# A nanobody against the helix and strand edge of a HIT domain

An alanine near the end of a target helix sat in the middle of this site, with binder side chains gathered around its methyl group and a hydrogen bond to its backbone. The target was a HIT domain-containing protein from an Actinomycetes bacterium, and the binder was a 125-residue nanobody. Every structure and binding outcome here came from computation, and none was measured.

Target sequence: MPSEPEDCLFCGLVADGDHVASADGFVAIRDINPLSDTHLLVLPERHVDTFKDIDAFPDEEAGRMLRFVAETARAVGLEDYRVLVNVGAGAGQTIFHLHWHVLGGRVDAGRVATALADVKG

Starting nanobody: DVQLVESGGGLVQPGGSLRLSCAASGRTSSINYMGWFRQAPGKAREFVVAITSDGFILDAVSLEGRFTISRDNAKNTVYLQINSLRPEDTAVYYCASSDSGDYGNLRDEKTYDYWGQGTLVTVSS

Structure prediction before any mutation:
């Protein structure tokens, strides 16, 4: 799978500046095919393919990433929400730029079942 | 107590740009986040953008990246840069701040403790 930044859809979305939330090194954008009332994608600005590559982040930056995910959910008013990451094509990852799904509000039961087929439970 | 004074509003043509300022005074060290809201004629007041003291920014998606918040901590001032202005951007723009250490929904005006009096932006040909 190509991982070059210039071929990456999400690198382009990071660069275009139309984000729901941002902080130094991270952005949140809306998923264009939402699974729930609120469906955000949280991602680092720099290109890293998957969660398998998490060691590419210094500990401090990885910690800021996790805090940014939680802060984004709180800032948009989510009280209860689901955070998930698809790791690899076999688990349903289709864009190879690390991103976290934040799902809040009422969910489409059929769509939730489809998403959970990639994350057992 | 915090006092907020907006400035920079005015009459502009479609496609133009404008920079609004919000100067904070009083107990400014207690401010945890500041935001901009707007109220168009005949409409409810709506969220535009907010920035926290740590630099987290939340934008209203419907504004398509045309609105950029920034701050100057030395002056206790936040700015709102508005680009590619459209007639529907005509509104009174309000600056607001909150002392809350735990961010709630930044889009909810009820989470903001202090408000300015507003500055009018009119976009017309």
């Amino acid at each position: 799978m190509p991982s070059e930044p210039e071929d990456c859809l999400f690198c382009g979305l990071v660069a275009d500046g139309d984000h729901v939330a941002s902080a130094d090194g991270f952005v949140a954008i809306r998923d264009i095919n939402p699974l729930s009332d609120t469906h955000l994608l949280v991602l680092p600005e720099r290109h890293v393919d998957t969660f398998k590559d998490i060691d590419a982040f210094p500990d401090e930056e990885a910690g800021r990433m996790l805090r940014f995910v939680a802060e984004t959910a709180r800032a948009v008013g989510l009280e209860d929400y689901r955070v998930l990451v698809n790791v690899g094509a076999g688990a349903g990852q289709t864009i190879f730029h690390l991103h976290w799904h934040v799902l809040g509000g009422r969910v489409d039961a059929g769509r939730v079942a489809t998403a959970l087929a990639d994350v057992k439970g | 107590d915090v006092q907020l004074v907006e400035s920079g509003g005015g009459l502009v043509q479609p496609g133009g740009s404008l920079r609004l300022s919000c100067a904070a005074s009083g107990r400014t060290s207690s401010i945890n986040y500041m935001g901009w809201f707007r109220q168009a004629p005949g409409k409810a007041r709506e969220f535009v953008v907010a920035i926290t003291s740590d630099g987290f920014i939340l934008d209203a998606v419907s504004l398509e990246g045309r609105f950029t918040i920034s701050r100057d901590n030395a002056k206790n001032t936040v700015y709102l840069q508005i680009n590619s202005l459209r007639p529907e951007d005509t509104a009174v723009y309000y600056c607001a701040s909150s002392d809350s250490g735990d961010y709630g929904n930044l889009r909810d005006e009820k989470t903001y403790d202090y408000w300015g009096q507003g500055t009018l932006v009119t976009v017309s040909s």

Numbering runs sequentially along each chain, without an antibody scheme. That alanine was target A75. The nanobody's CDR2 laid F56 and L58 against it, while I57 and D59 made backbone hydrogen bonds to target strand residues S22 and V20. CDR3 covered the end of the helix, around target R74 to G77. Each trial was compared with the template, meaning the best design up to that point.

## Between the strand and the helix

Trial 1, L58F plus N105V written as L58→F + N105→V, was predicted to bind far worse. Binder L58 had nestled between target V20 and A75, and N105 had rested on target G77. The variant could not be placed reliably. A phenyl ring may have crowded the leucine's space, or a branched valine may have distorted CDR3, but the pair did not separate these possibilities.

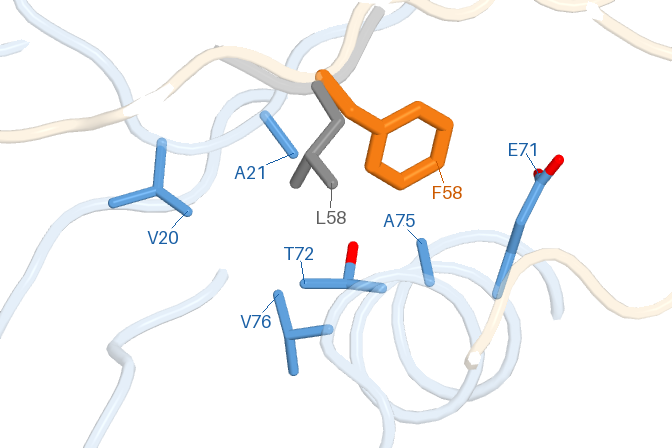
L58→F overlaid on the template's pose near target V20 and A75, with the old side chain gray, the new one orange and target residues blue. Dashes in these pictures mark polar contacts in a single prediction; a bond that most other predictions lack is treated as absent in the text.

In trial 2, R107→Y was expected to help. The CDR3 arginine had leaned on target V76 and hydrogen-bonded to its backbone, but it also lay near the positive charge of target R30. Tyrosine gave up the bond and kept the V76 contact. A neutral ring plausibly suited this hydrophobic spot beside a target arginine better. This variant became the template.

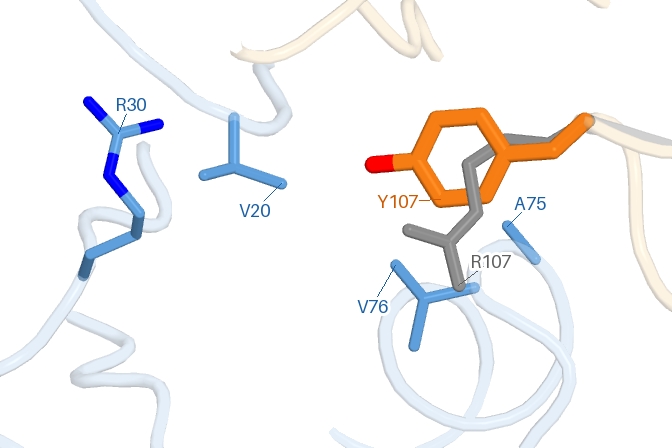
R107→Y with target V20, R30, A75 and V76.

Trial 3 combined F56→Y + Y103→N and underperformed badly in silico. Binder F56 had filled a largely nonpolar patch formed by target A21, F68, E71, T72 and A75. Tyrosine kept those neighbors and added a hydrogen bond to T72. Meanwhile, binder Y103 had lain against target E71 and hydrogen-bonded to it, whereas asparagine only grazed R74. Either swap could have been responsible, and the new bond evidently did not compensate.

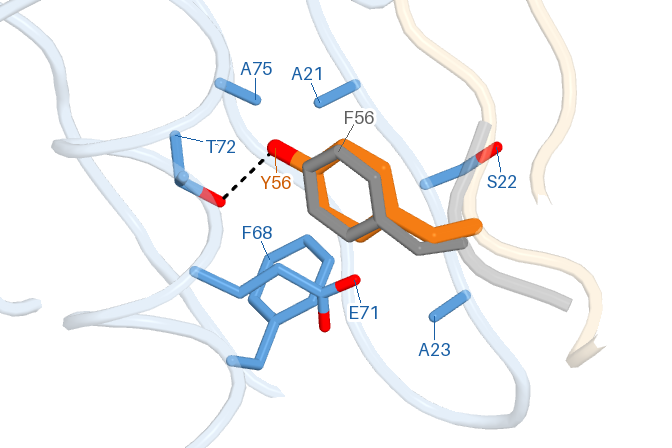
F56→Y among target A21, F68, E71, T72 and A75.

L58→I + D102→P, in trial 4, was predicted to bind worse. Isoleucine kept target A75 but traded V20 for V76, so it no longer bridged strand and helix. Proline brushed target R74 just as the aspartate had, and binder G65 gained a backbone hydrogen bond to target D18. The lost bridge was a plausible cause, though proline could also have strained CDR3.

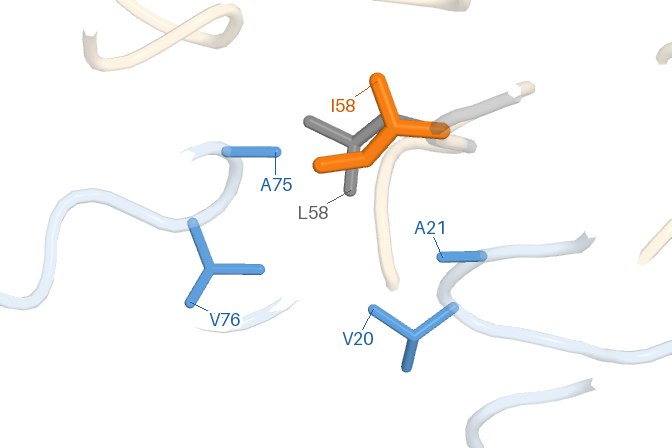
L58→I beside target V20, A21, A75 and V76.

Trial 5 made the single swap L106→F, which was expected to hurt severely. Binder L106 had both pressed against target A75 and shared a backbone hydrogen bond with it. With phenylalanine, no dependable binding pose emerged. Such a close approach to the helix probably left too little room for a rigid ring.

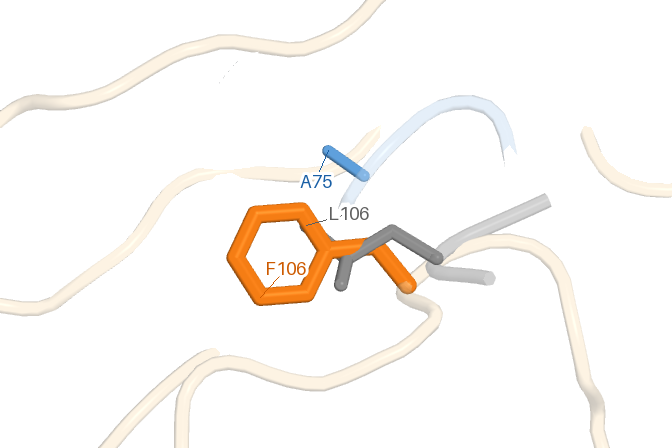
L106→F next to target A75.

With D59→E in trial 6, predicted binding stayed about the same. Both residues made the same backbone hydrogen bond to target V20. Since the contact ran through the main chain, an extra methylene in the side chain apparently mattered little. The template kept D59.

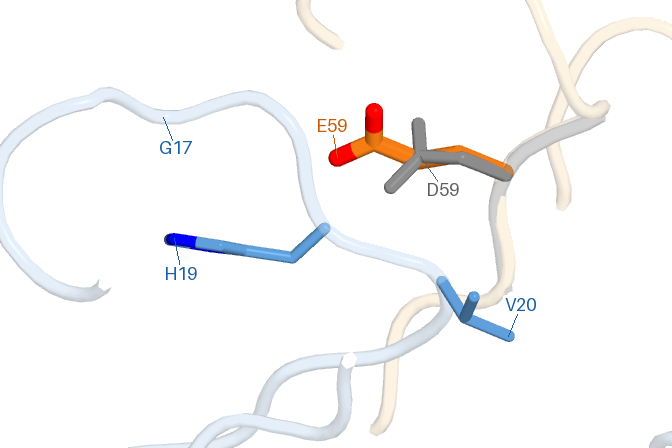
D59→E near target G17, H19 and V20.

## The helix face and the loop beyond it

Trial 7, Y103→A, performed about as well as the template in silico and was not carried forward. Alanine lost the tyrosine's hydrogen bond and ring contact with target E71 and found no lasting replacement. Those interactions therefore seemed dispensable. This shifted suspicion for trial 3 toward F56→Y, although asparagine at 103 could have had its own cost.

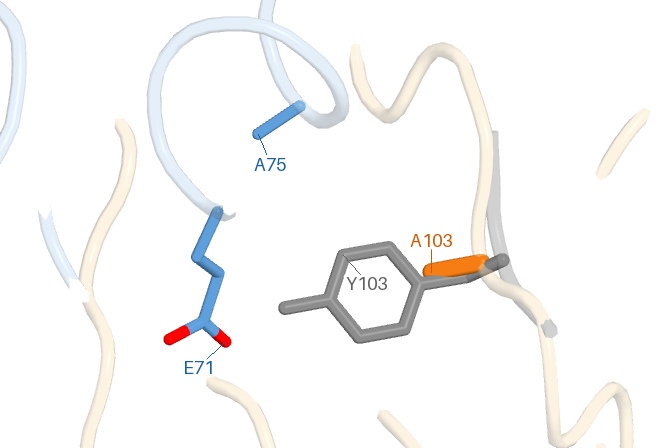
Y103→A opposite target E71 and A75.

For trial 8, G104→F + L106→Y was predicted to bind much worse. Binder G104 had only skimmed target R74 and A75, while L106 had sat tightly on A75. The model could not settle on a pose. Since a ring at 106 had already been damaging alone, tyrosine there could have explained the loss, leaving the effect of F104 unknown.

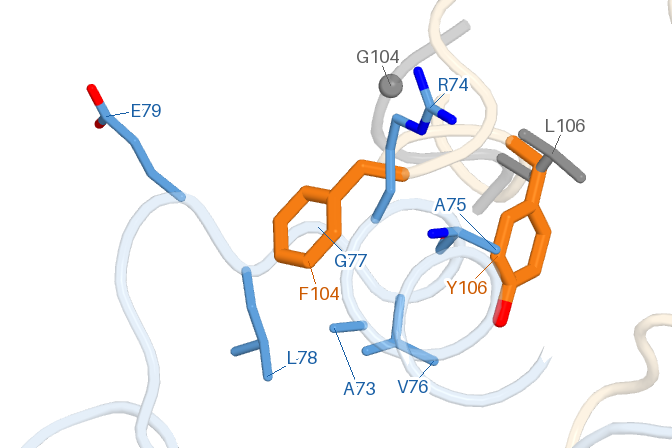
G104→F + L106→Y overlaid on the template's pose along target A73 to E79.

Trial 9 paired F56→Y + Y103→L and fell far behind in silico. Neither the ring contacts around target A75 nor the bond to E71 could be followed, because the variant's placement was uncertain. Both variants carrying Y56 had now fared poorly, while trimming 103 had been tolerated. That suggested a hydroxyl was unwelcome in the F56 patch, although F56→Y was never tested alone.

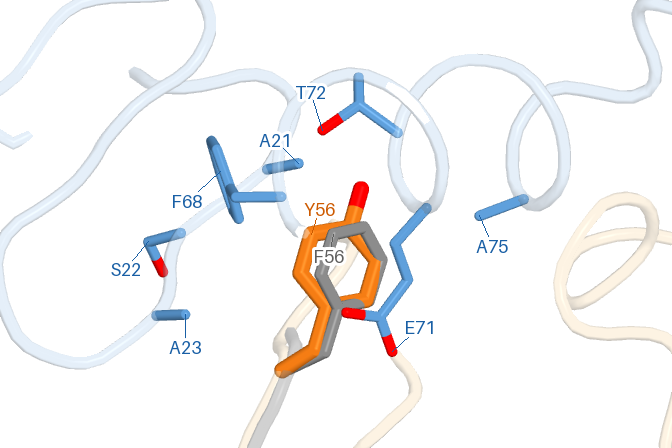
F56→Y overlaid on the template's pose near target A21, F68, E71, T72 and A75.

In trial 10, G104→L + Y107→F was expected to hurt greatly. The template's light glycine contact with target R74 and A75, and its tyrosine contact with V76, gave way to an unreliable pose. Leucine may have fitted poorly at 104, or the hydroxyl at 107 may have mattered in some unseen way. The contacts did not resolve it.

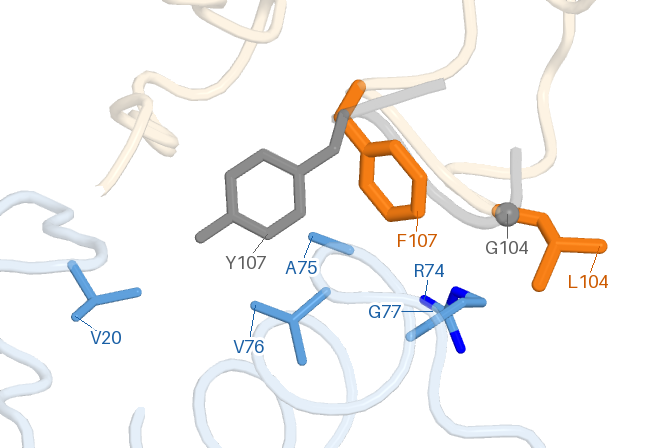
G104→L + Y107→F with target V20, R74, A75, V76 and G77.

D54→T + G104→F, trial 11, outperformed the template in silico. Binder D54 in CDR2 had sat near the like charge of target E71, and threonine removed that charge while making only slight contact. F104 reached past the helix to lie across target G77, L78 and E79, and binder N105 gained a backbone hydrogen bond to R74. Reduced repulsion and added buried surface could both have contributed. Both swaps entered the template, and the result strengthened the case against L106→Y in trial 8.

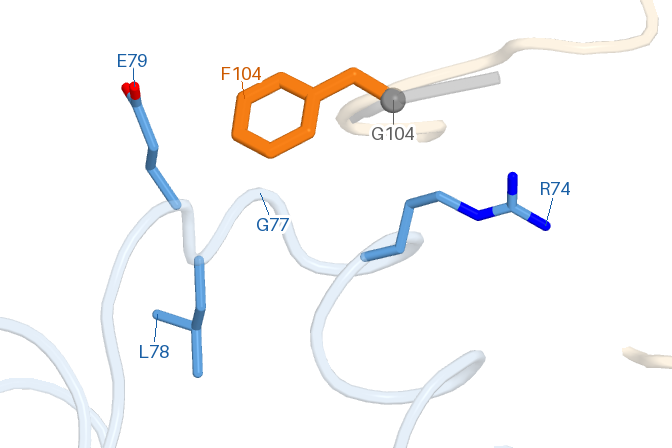
G104→F with target R74, G77, L78 and E79.

Trial 12 introduced N105→Y alone and was predicted to bind far worse. The asparagine had rested on target G77 while its backbone bonded to R74. Tyrosine left no trustworthy pose. Together with the valine in trial 1, this hinted that the turn favored asparagine, which is compact and adopts backbone angles that many residues find costly.

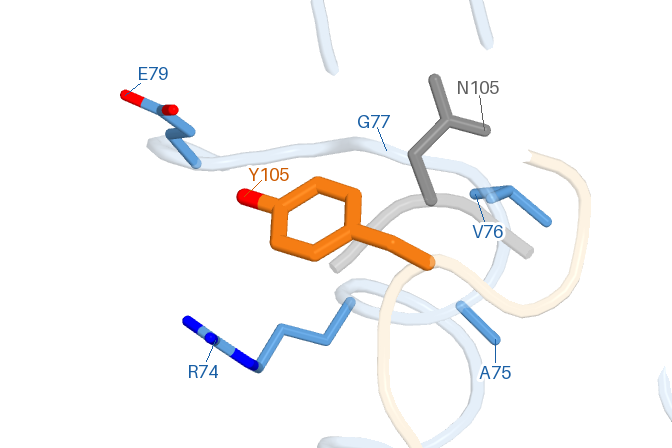
N105→Y beside target R74, A75, V76, G77 and E79.

Trial 13, F104→N + Y107→R, underperformed in silico. Asparagine lost target L78 and only brushed R74, G77 and E79. Arginine restored the hydrogen bond to the backbone of target V76, and binder G101 gained one to R74, but these did not make up the difference. The result fitted a preference for rings at both positions, although reversing trial 2 might have accounted for it alone.

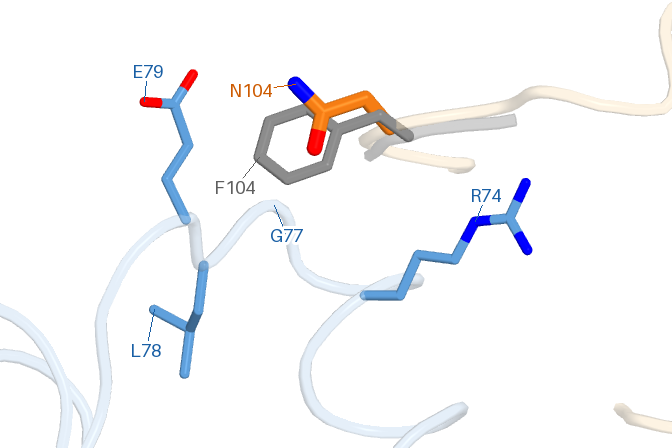
F104→N near target R74, G77, L78 and E79.

## The rim of the interface

T54→K + D102→Y in trial 14 left predicted binding essentially unchanged. Lysine made no persistent target contact, so no salt bridge to E71 appeared. Tyrosine lay against target R74 more fully than aspartate had, and binder Y103 gained a backbone hydrogen bond to that arginine. The extra contacts brought no net benefit, and the template stayed as it was.

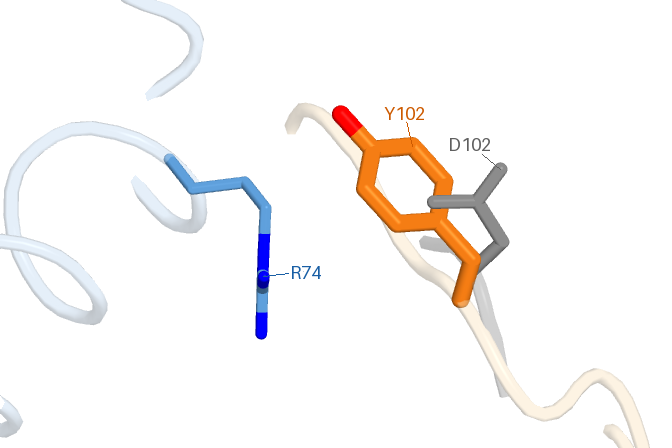
D102→Y beside target R74.

In trial 15, Y33→F + T111→P came out roughly level in silico. Neither binder position, in CDR1 and CDR3 respectively, had sustained contact with the target before or after. Binder G101 picked up a backbone hydrogen bond to target R74 without an evident payoff. Neither swap was retained.

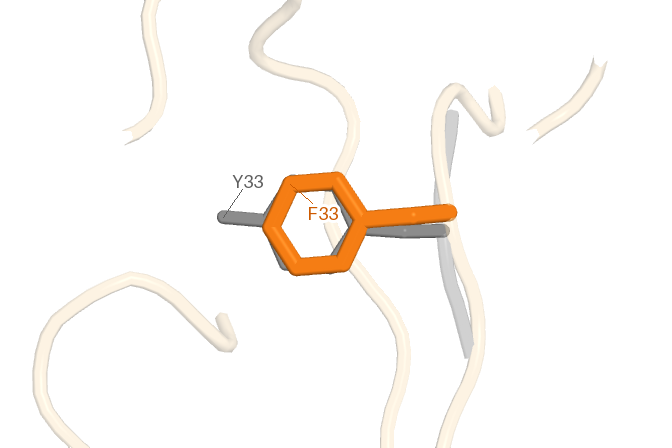
Y33→F, with no target residue close enough to draw.

## What this target wants from a binder

The best design was the trial 11 variant, carrying D54→T + G104→F + R107→Y. It was predicted to bind far better than the starting nanobody, with a confidently modelled interface.

Final nanobody: DVQLVESGGGLVQPGGSLRLSCAASGRTSSINYMGWFRQAPGKAREFVVAITSTGFILDAVSLEGRFTISRDNAKNTVYLQINSLRPEDTAVYYCASSDSGDYFNLYDEKTYDYWGQGTLVTVSS

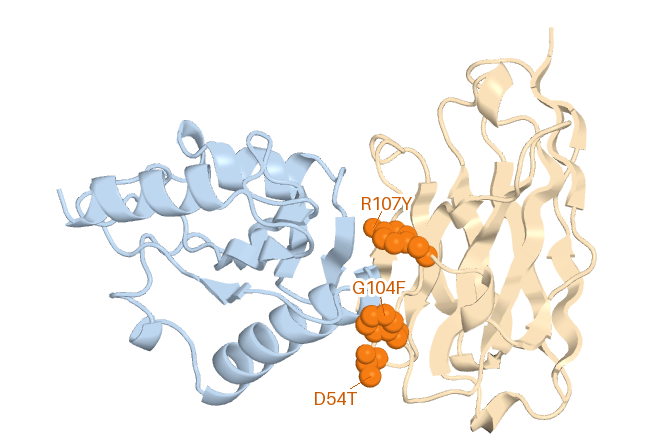
The final complex, with the target pale blue, the binder pale orange and side chains that differ from the start as orange spheres.

The predictions favored a snug hydrophobic cluster around target A75, with phenylalanine at binder 56 and leucine at 58 and 106. Backbone hydrogen bonds flanked it, from binder 57 and 59 to the strand and from 105 and 106 to the helix end. In CDR3, they favored tyrosine at 107 on target V76, asparagine at 105 over G77, and phenylalanine at 104 across G77 to E79. That last gain came together with removing the negative charge at 54, near target E71.

Binder positions 59 and 103 tolerated some change, and extra contacts to target R74 did not reliably help. The clearest things to avoid were aromatic rings at 105 and 106 and arginine at 107. On the weaker evidence of paired swaps, the predictions also disfavored a hydroxyl at 56 and reshaping the leucine at 58.